Interviewer: The target is a bacterial ferredoxin: MARIIQNYEECIGCGTCAALCPKFWEMVEGEAKARPIGGKKDEETGEYELEVEESEIGCNQEAADACPVQIIQIR

The starting minibinder is: SPKFKSPKELAAAFAEHPDIREEIIKKVVELKDKNPDDKEKAKKEFREYVDEKFKDAGSEEAKEIFIEIFERIL

Backbone model:
């Protein structure tokens, strides 16, 4: 399993991750930010976290690499 | 000189042009899919598209931010 971690509070809402990786990323109405689909928000840190199979990391690597503020991590 | 924008300035540019942002995102994905082996052609077509979308918007700075950020997808 791989962990996709997003520092949601630092997201600028450019939409790059959702464009490159619409299977796993969506725009949040009203907040002008992106989040991982099906991810869980840690209320203490404000980060979103999603677990995926390592074989399904796929476009998440492109989304992380292209994020202009580099707030997406794959661990 | 390189254009570095703070996260706040980038967010403001994207928030001021939400309809253009959505159109540009769709276009850049389209161009990437159509031109997998010719990145320079995709970049040229992308810049032409962004220039057209911003011709009446009056913000050269926002246009350059959109080009700089989204061209990296190609």
């Amino acid at each position: 399993m791989a962990r996709i971690i997003q520092n949601y509070e630092e997201c600028i809402g450019c939409g790059t991750c959702a464009a490159l990786c619409p299977k796993f990323w969506e725009m949040v109405e009203g907040e002008a930010k992106a989040r991982p689909i099906g991810g869980k928000k840690d209320e203490e840190t404000g980060e979103y976290e999603l677990e995926v199979e390592e074989s399904e990391i796929g476009c998440n690597q492109e989304a992380a690499d292209a994020c202009p503020v580099q707030i997406i991590q794959i661990r | 000189s390189p254009k570095f924008k703070s996260p706040k300035e980038l967010a403001a540019a994207f928030a001021e042009h939400p309809d253009i942002r959505e159109e540009i995102i769709k276009k850049v994905v389209e161009l990437k899919d159509k031109n997998p082996d010719d990145k320079e052609k995709a970049k040229k077509e992308f810049r032409e598209y962004v220039d057209e979308k911003f011709k009446d918007a009056g913000s050269e700075e926002a246009k350059e931010i959109f080009i700089e950020i989204f061209e990296r997808i190609l």

Designer: All structures and binding effects here are computed by a model, not measured.

Interviewer: What does the replacement F70->M do in the binder's fourth helix?

Designer: It gives a predicted loss. Neither this candidate nor the start has a reliable placement on the target, so contacts cannot say why.

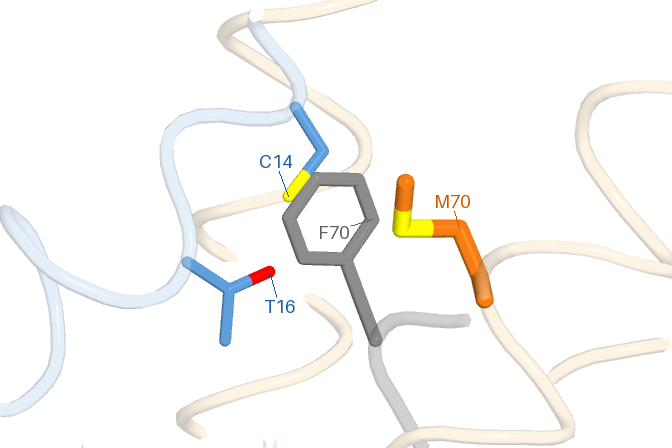
F70->M near target C14 and T16, with the old side chain gray, the new one orange and target residues blue. The close-ups each come from a single predicted structure, whose polar contacts are dashed; the text goes by what most predictions agree on, which may be fewer bonds.

Interviewer: And L10->I/V29->Y/F70->L, across helices 1, 2 and 4?

Designer: Computed binding goes down, again without a trustworthy pose to interpret.

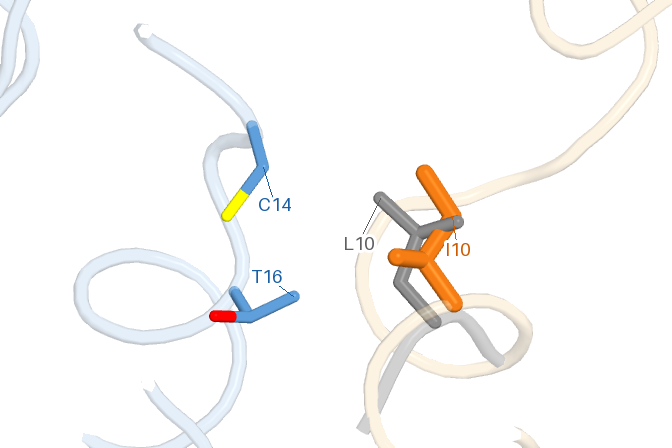
L10->I with target C14 and T16, the old binder overlaid on the new pose.

Interviewer: What about I25->E in helix 2?

Designer: It scores below the start. A hydrophobic side chain becomes acidic, but what it faces is uncertain.

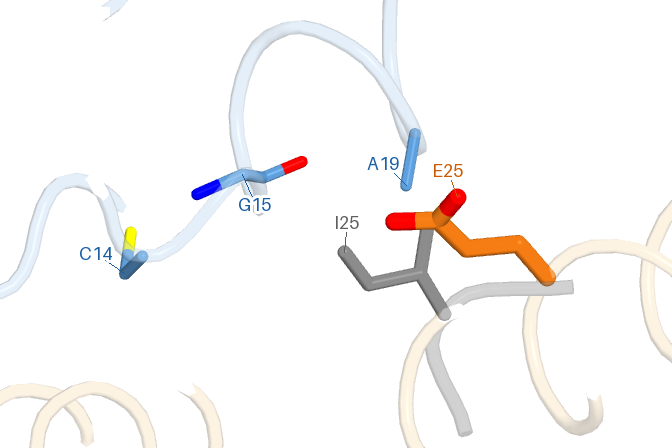
I25->E near target C14, G15 and A19.

Interviewer: How does P7->R fare in helix 1?

Designer: It brings a predicted gain and becomes the incumbent, the design that subsequent replacements build on. The binder now has a defined pose. Its R7 forms a salt bridge with target E10, lies against I12 and V69, and hydrogen-bonds to the V69 backbone. Arginine probably suits this mixed surface because it has a charged tip on a long hydrocarbon stem.

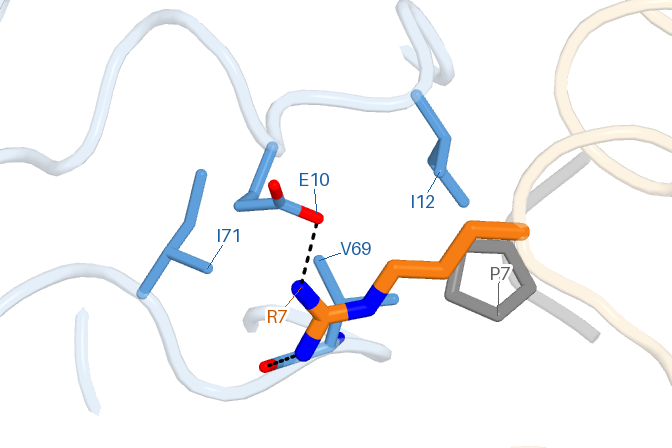
P7->R with target E10, I12, V69 and I71.

Interviewer: With R7 in place, what comes of S1->M/F14->W/R21->L?

Designer: A large predicted loss. In the incumbent, binder F14 rests on target I12 and C14, and binder R21, in helix 2, also meets C14. The binder's S1 makes no stable contact. The pose is now uncertain, perhaps because tryptophan crowds the patch or leucine lacks reach, but the effects cannot be separated.

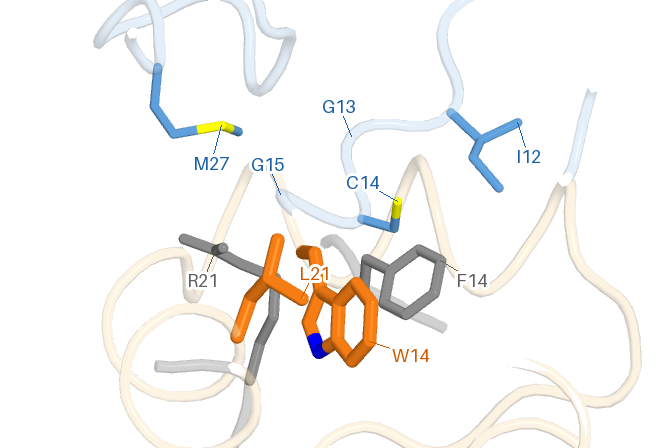
F14->W/R21->L overlaid on the incumbent's pose, near target I12, C14 and M27.

Interviewer: What happens with R72->I in helix 4?

Designer: Computed binding drops. Binder R72 hydrogen-bonds to the backbone of target C67 and touches P68. An isoleucine side chain cannot make that bond, which may be why the candidate has no clear placement.

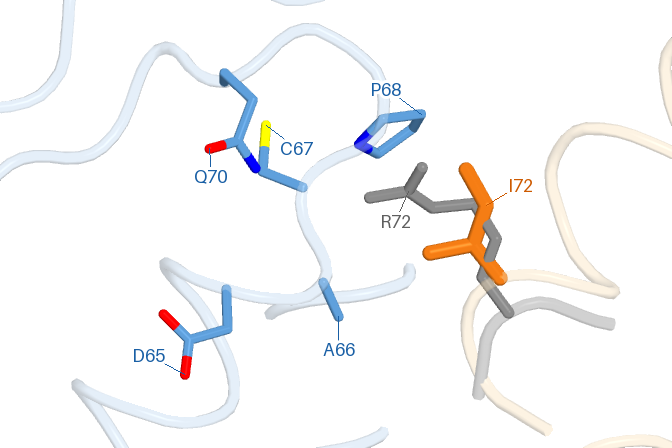
R72->I beside target A66, C67 and P68.

Interviewer: And L10->F/R21->Q/I73->T?

Designer: That scores far below the incumbent, with no dependable pose. All three original residues provide packing: binder L10 on target I12, binder R21 on target C14, and binder I73 on target T16 and L20. Any of these changes in size or polarity could be responsible.

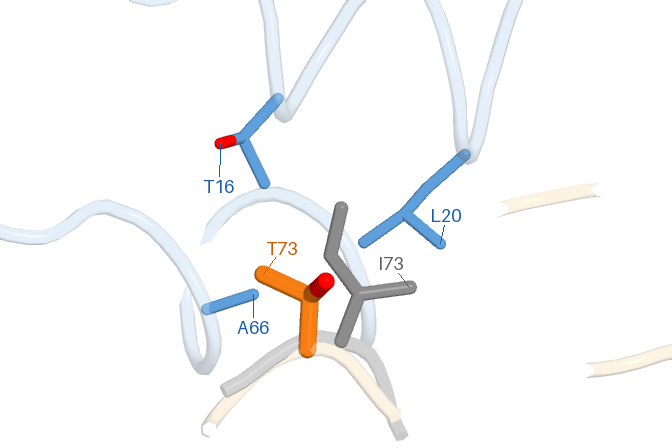
I73->T overlaid on the incumbent's pose, near target T16, L20 and A66.

Interviewer: What does A11->R do in helix 1?

Designer: Computed binding is about level, so alanine stays. Arginine keeps alanine's contact with target I12 and adds a hydrogen bond to the C11 backbone. It also lies against target K33, where repulsion between positive charges may offset that bond.

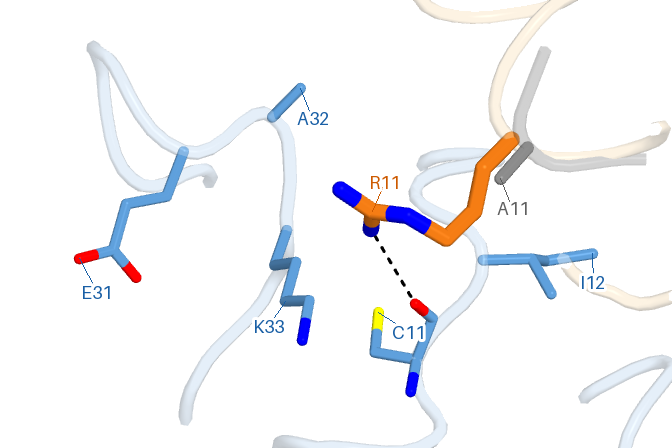
A11->R with target C11, I12 and K33.

Interviewer: How about K32->W/R72->I/I73->S?

Designer: The predicted loss is large, and the pose becomes unreliable. Tryptophan cannot keep the salt bridge from binder K32, in helix 2, to target E62, and serine offers little to target T16 and L20. Since R72->I alone costs less, one or both of these probably add to the damage.

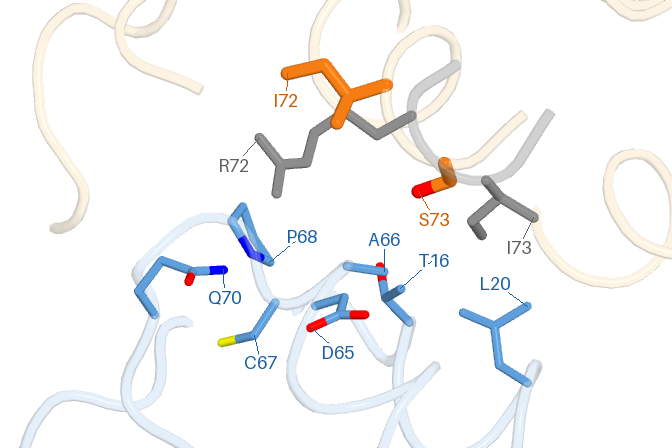
R72->I/I73->S overlaid on the incumbent's pose, near target T16, L20, C67 and P68.

Interviewer: Where does R7->T/L10->R/K32->R land?

Designer: It scores below the incumbent and has no settled pose. Threonine cannot form the salt bridge to target E10, and a charge replaces the leucine that meets target I12. Those seem likelier causes than K32->R, which preserves the charge facing target E62.

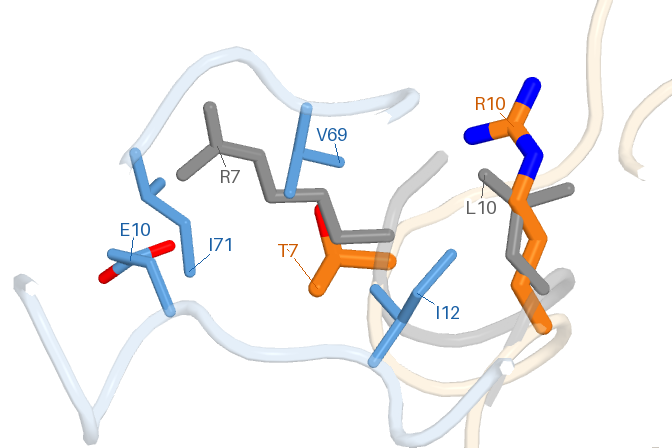
R7->T/L10->R with target E10, I12 and V69.

Interviewer: And A11->N?

Designer: Predicted binding is essentially unchanged, and the incumbent stays. Asparagine still touches target I12 and adds hydrogen bonds to the I12 and A32 backbones. Elsewhere, binder R7 bonds to the target E10 backbone, while binder V29 and I69 reach target L20 and I12, respectively. Extra contacts need not mean a predicted gain.

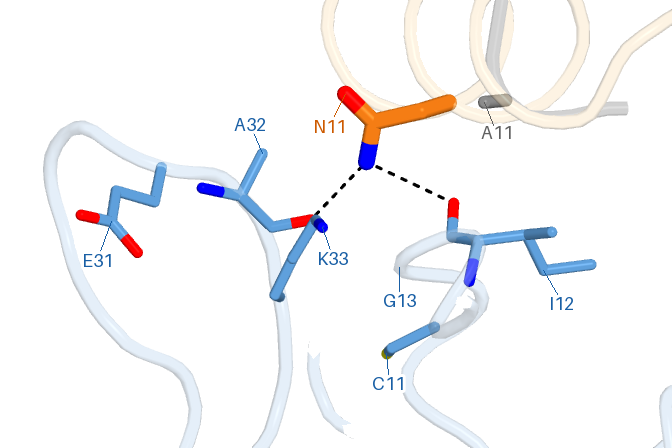
A11->N near target I12, G13 and A32.

Interviewer: What about I69->V in helix 4?

Designer: It scores about even with the incumbent and is not kept. Valine retains the contact with target P68 and also meets C14, so either branched hydrophobic residue seems acceptable.

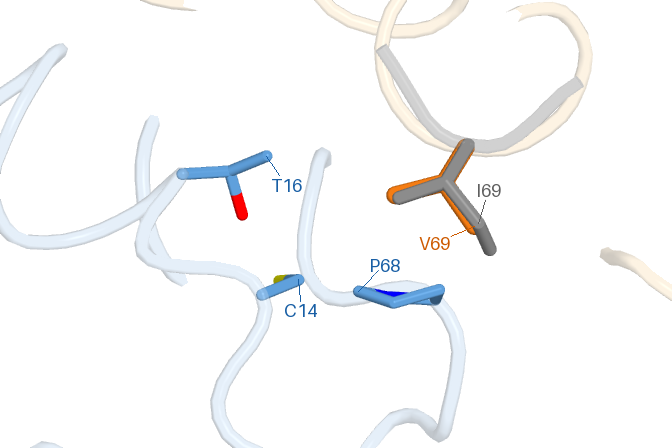
I69->V with target C14, T16 and P68.

Interviewer: What follows from R7->I/L10->N/I25->K?

Designer: A predicted loss, with the placement in doubt. The charge that pairs with target E10 is gone. Polar residues also replace binder L10, which covers target I12, and binder I25, which sits on target G15 and A19. Each is a plausible mismatch, but none is isolated.

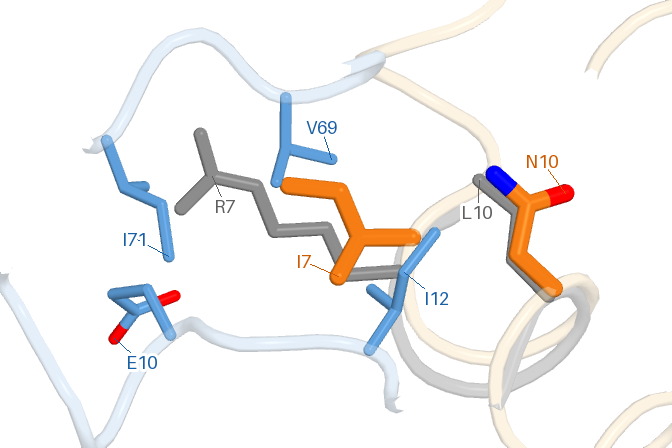
R7->I/L10->N overlaid on the incumbent's pose, near target E10, I12 and V69.

Interviewer: And F14->K/R72->K?

Designer: Computed binding falls sharply, and no clear pose remains. The binder loses its aromatic ring against target I12 and C14, and lysine may not reproduce arginine's bond to the target C67 backbone. Either could matter.

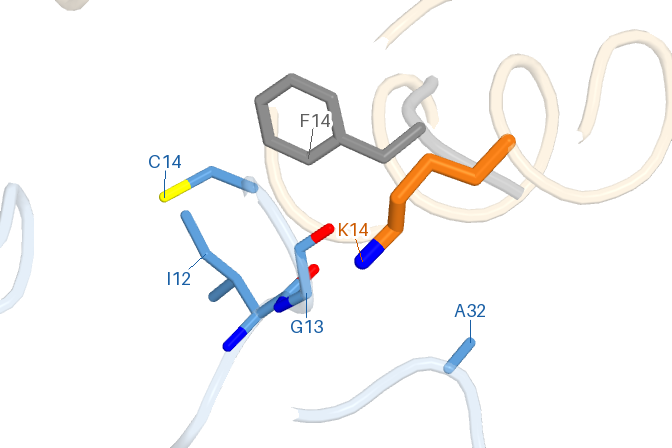
F14->K overlaid on the incumbent's pose, near target I12, G13 and C14.

Interviewer: How does R72->D compare?

Designer: It scores far below the incumbent, a bigger drop than with isoleucine. Neither side chain can donate a hydrogen bond to the target C67 backbone. Aspartate's negative charge may also be unwelcome near target D65, though there is no reliable pose to confirm that.

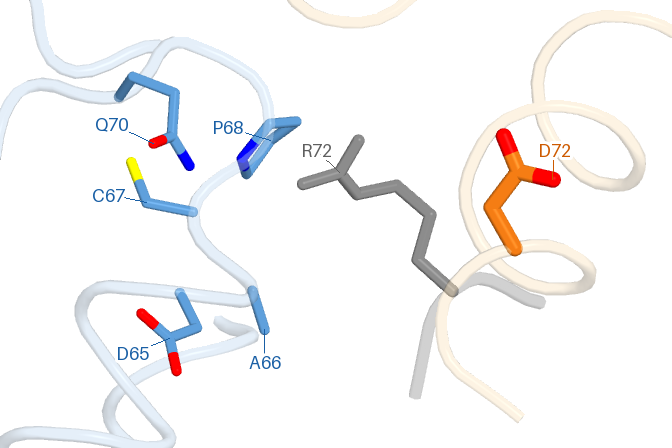
R72->D overlaid on the incumbent's pose, near target D65, C67 and P68.

Interviewer: What does R7->Q give?

Designer: Computed binding goes down. Glutamine still touches target I12, but the salt bridge to E10 becomes a hydrogen bond and the V69 contacts disappear. Binder I25 also loses target A19. This suggests that arginine's charge and reach both help.

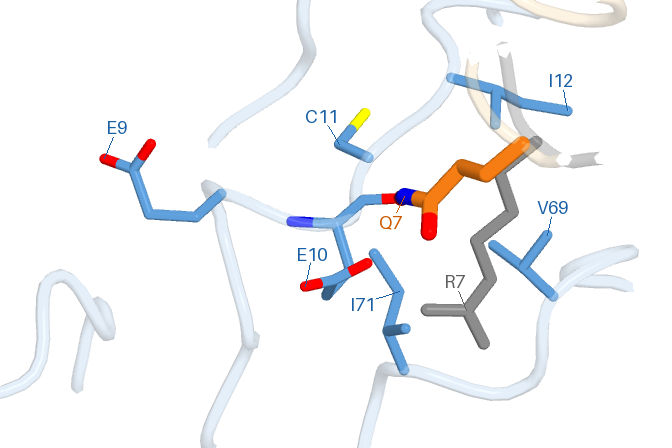
R7->Q with target E10, I12 and V69.

Interviewer: What about I25->V/K32->R, both in helix 2?

Designer: The pair gives a large predicted gain and becomes the incumbent. Binder V25 meets target T16 and A19, where isoleucine meets G15 and A19. Binder R32 keeps the salt bridge to target E62, and binder V29 now reaches target L20. The smaller valine may let the helix seat better, but neither replacement can take the credit alone.

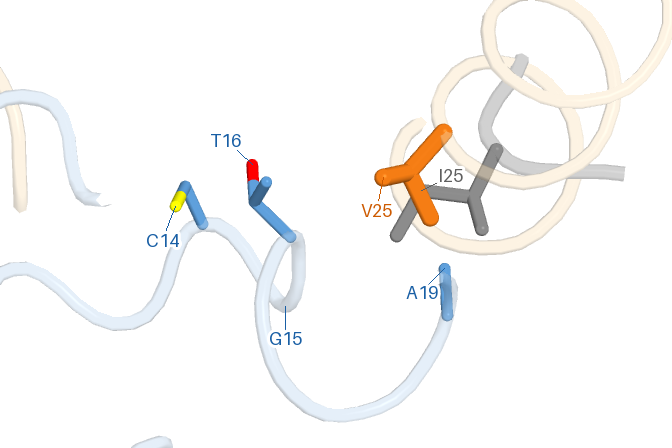
I25->V beside target G15, T16 and A19.

Interviewer: On that background, how does A11->R/I24->V/F70->H do?

Designer: Computed binding goes up, and all three are carried forward. Beyond alanine's contact with target I12, binder R11 hydrogen-bonds to the target E9 and C11 backbones, though it lies against the like-charged K33. Binder H70 trades phenylalanine's packing on target C14 for a bond to its backbone, while binder position 24 makes no lasting contact either way.

Elsewhere, binder I69 gains target I12 and C14, binder R21 loses a bond to the target C14 backbone, and binder I73 leaves target T16. A11->R alone is neutral on the earlier incumbent, so the gain may depend on its companions or the new background.

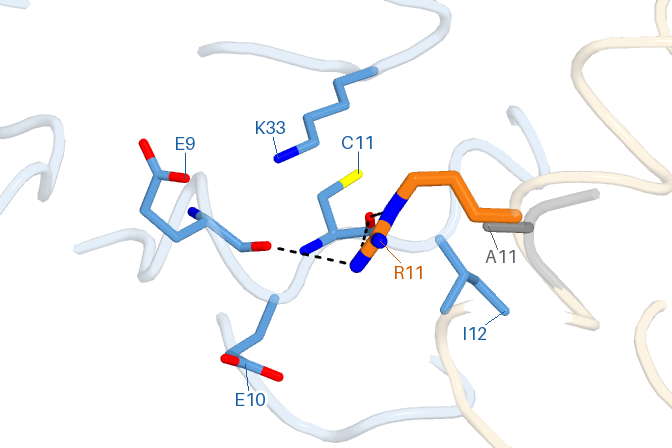
A11->R with target E9, C11, I12 and K33.

Interviewer: And R11->K/F14->Y/R32->K?

Designer: These conservative-looking replacements give a large predicted loss. Binder K11 keeps target I12 but lacks the backbone bonds, and binder Y14 loses target G13. Binder K32 makes no bridge to target E62 and only grazes L20. Binder R7 and I69 also leave target I12, and binder V29 leaves target L20. New contacts from binder R72 to target A66 and binder I73 to target T16 apparently do not compensate. Lysine at 32 does form the bridge in an earlier incumbent, so the whole interface may be shifting here.

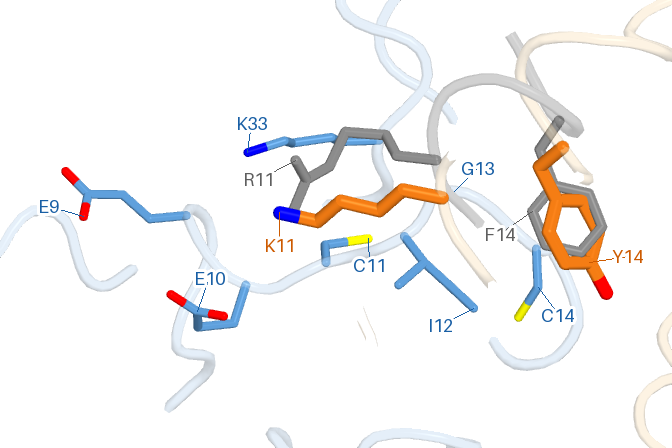
R11->K/F14->Y near target E9, C11, I12, G13 and C14.

Interviewer: Which design is best overall?

Designer: The one carrying P7->R/A11->R/I24->V/I25->V/K32->R/F70->H. It scores far above the start and has a confidently predicted interface.

Its sequence is: SPKFKSRKELRAAFAEHPDIREEVVKKVVELRDKNPDDKEKAKKEFREYVDEKFKDAGSEEAKEIFIEIHERIL

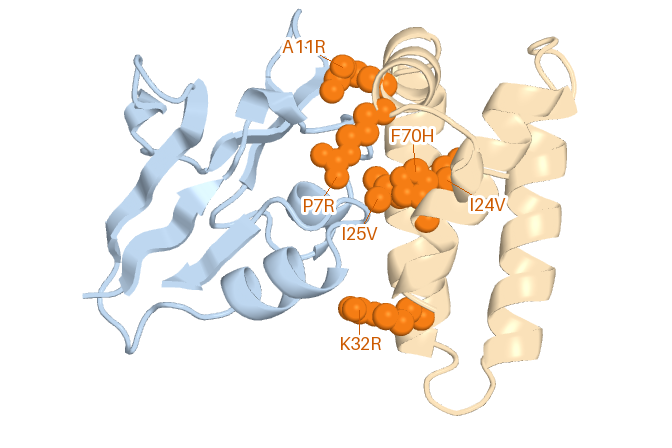
The final complex, with the target pale blue, the binder pale orange and side chains that differ from the start as orange spheres.

Interviewer: What does this target want from a binder?

Designer: The predictions favor hydrophobic cover for the target loop around I12 and C14, supplied by binder L10, F14 and I69, with valine tolerated at 69. Binder R21 adds packing on target C14 and M27, and compact binder V25 and V29 suit the target helix bearing T16, A19 and L20.

Around that core, they favor arginine at binder position 7 for target E10 and V69, and at binder position 72 beside target P68. Single replacements support both. Binder R32 pairs with target E62, and binder R11 and H70 bond to the target backbone, although these, like V25, show gains only in combination.

The predictions disfavor shorter, uncharged residues at binder position 7, and isoleucine or especially aspartate at 72. Less directly, they argue against putting charge at 10, 14 or 25, altering the F14 ring, or making I73 small and polar.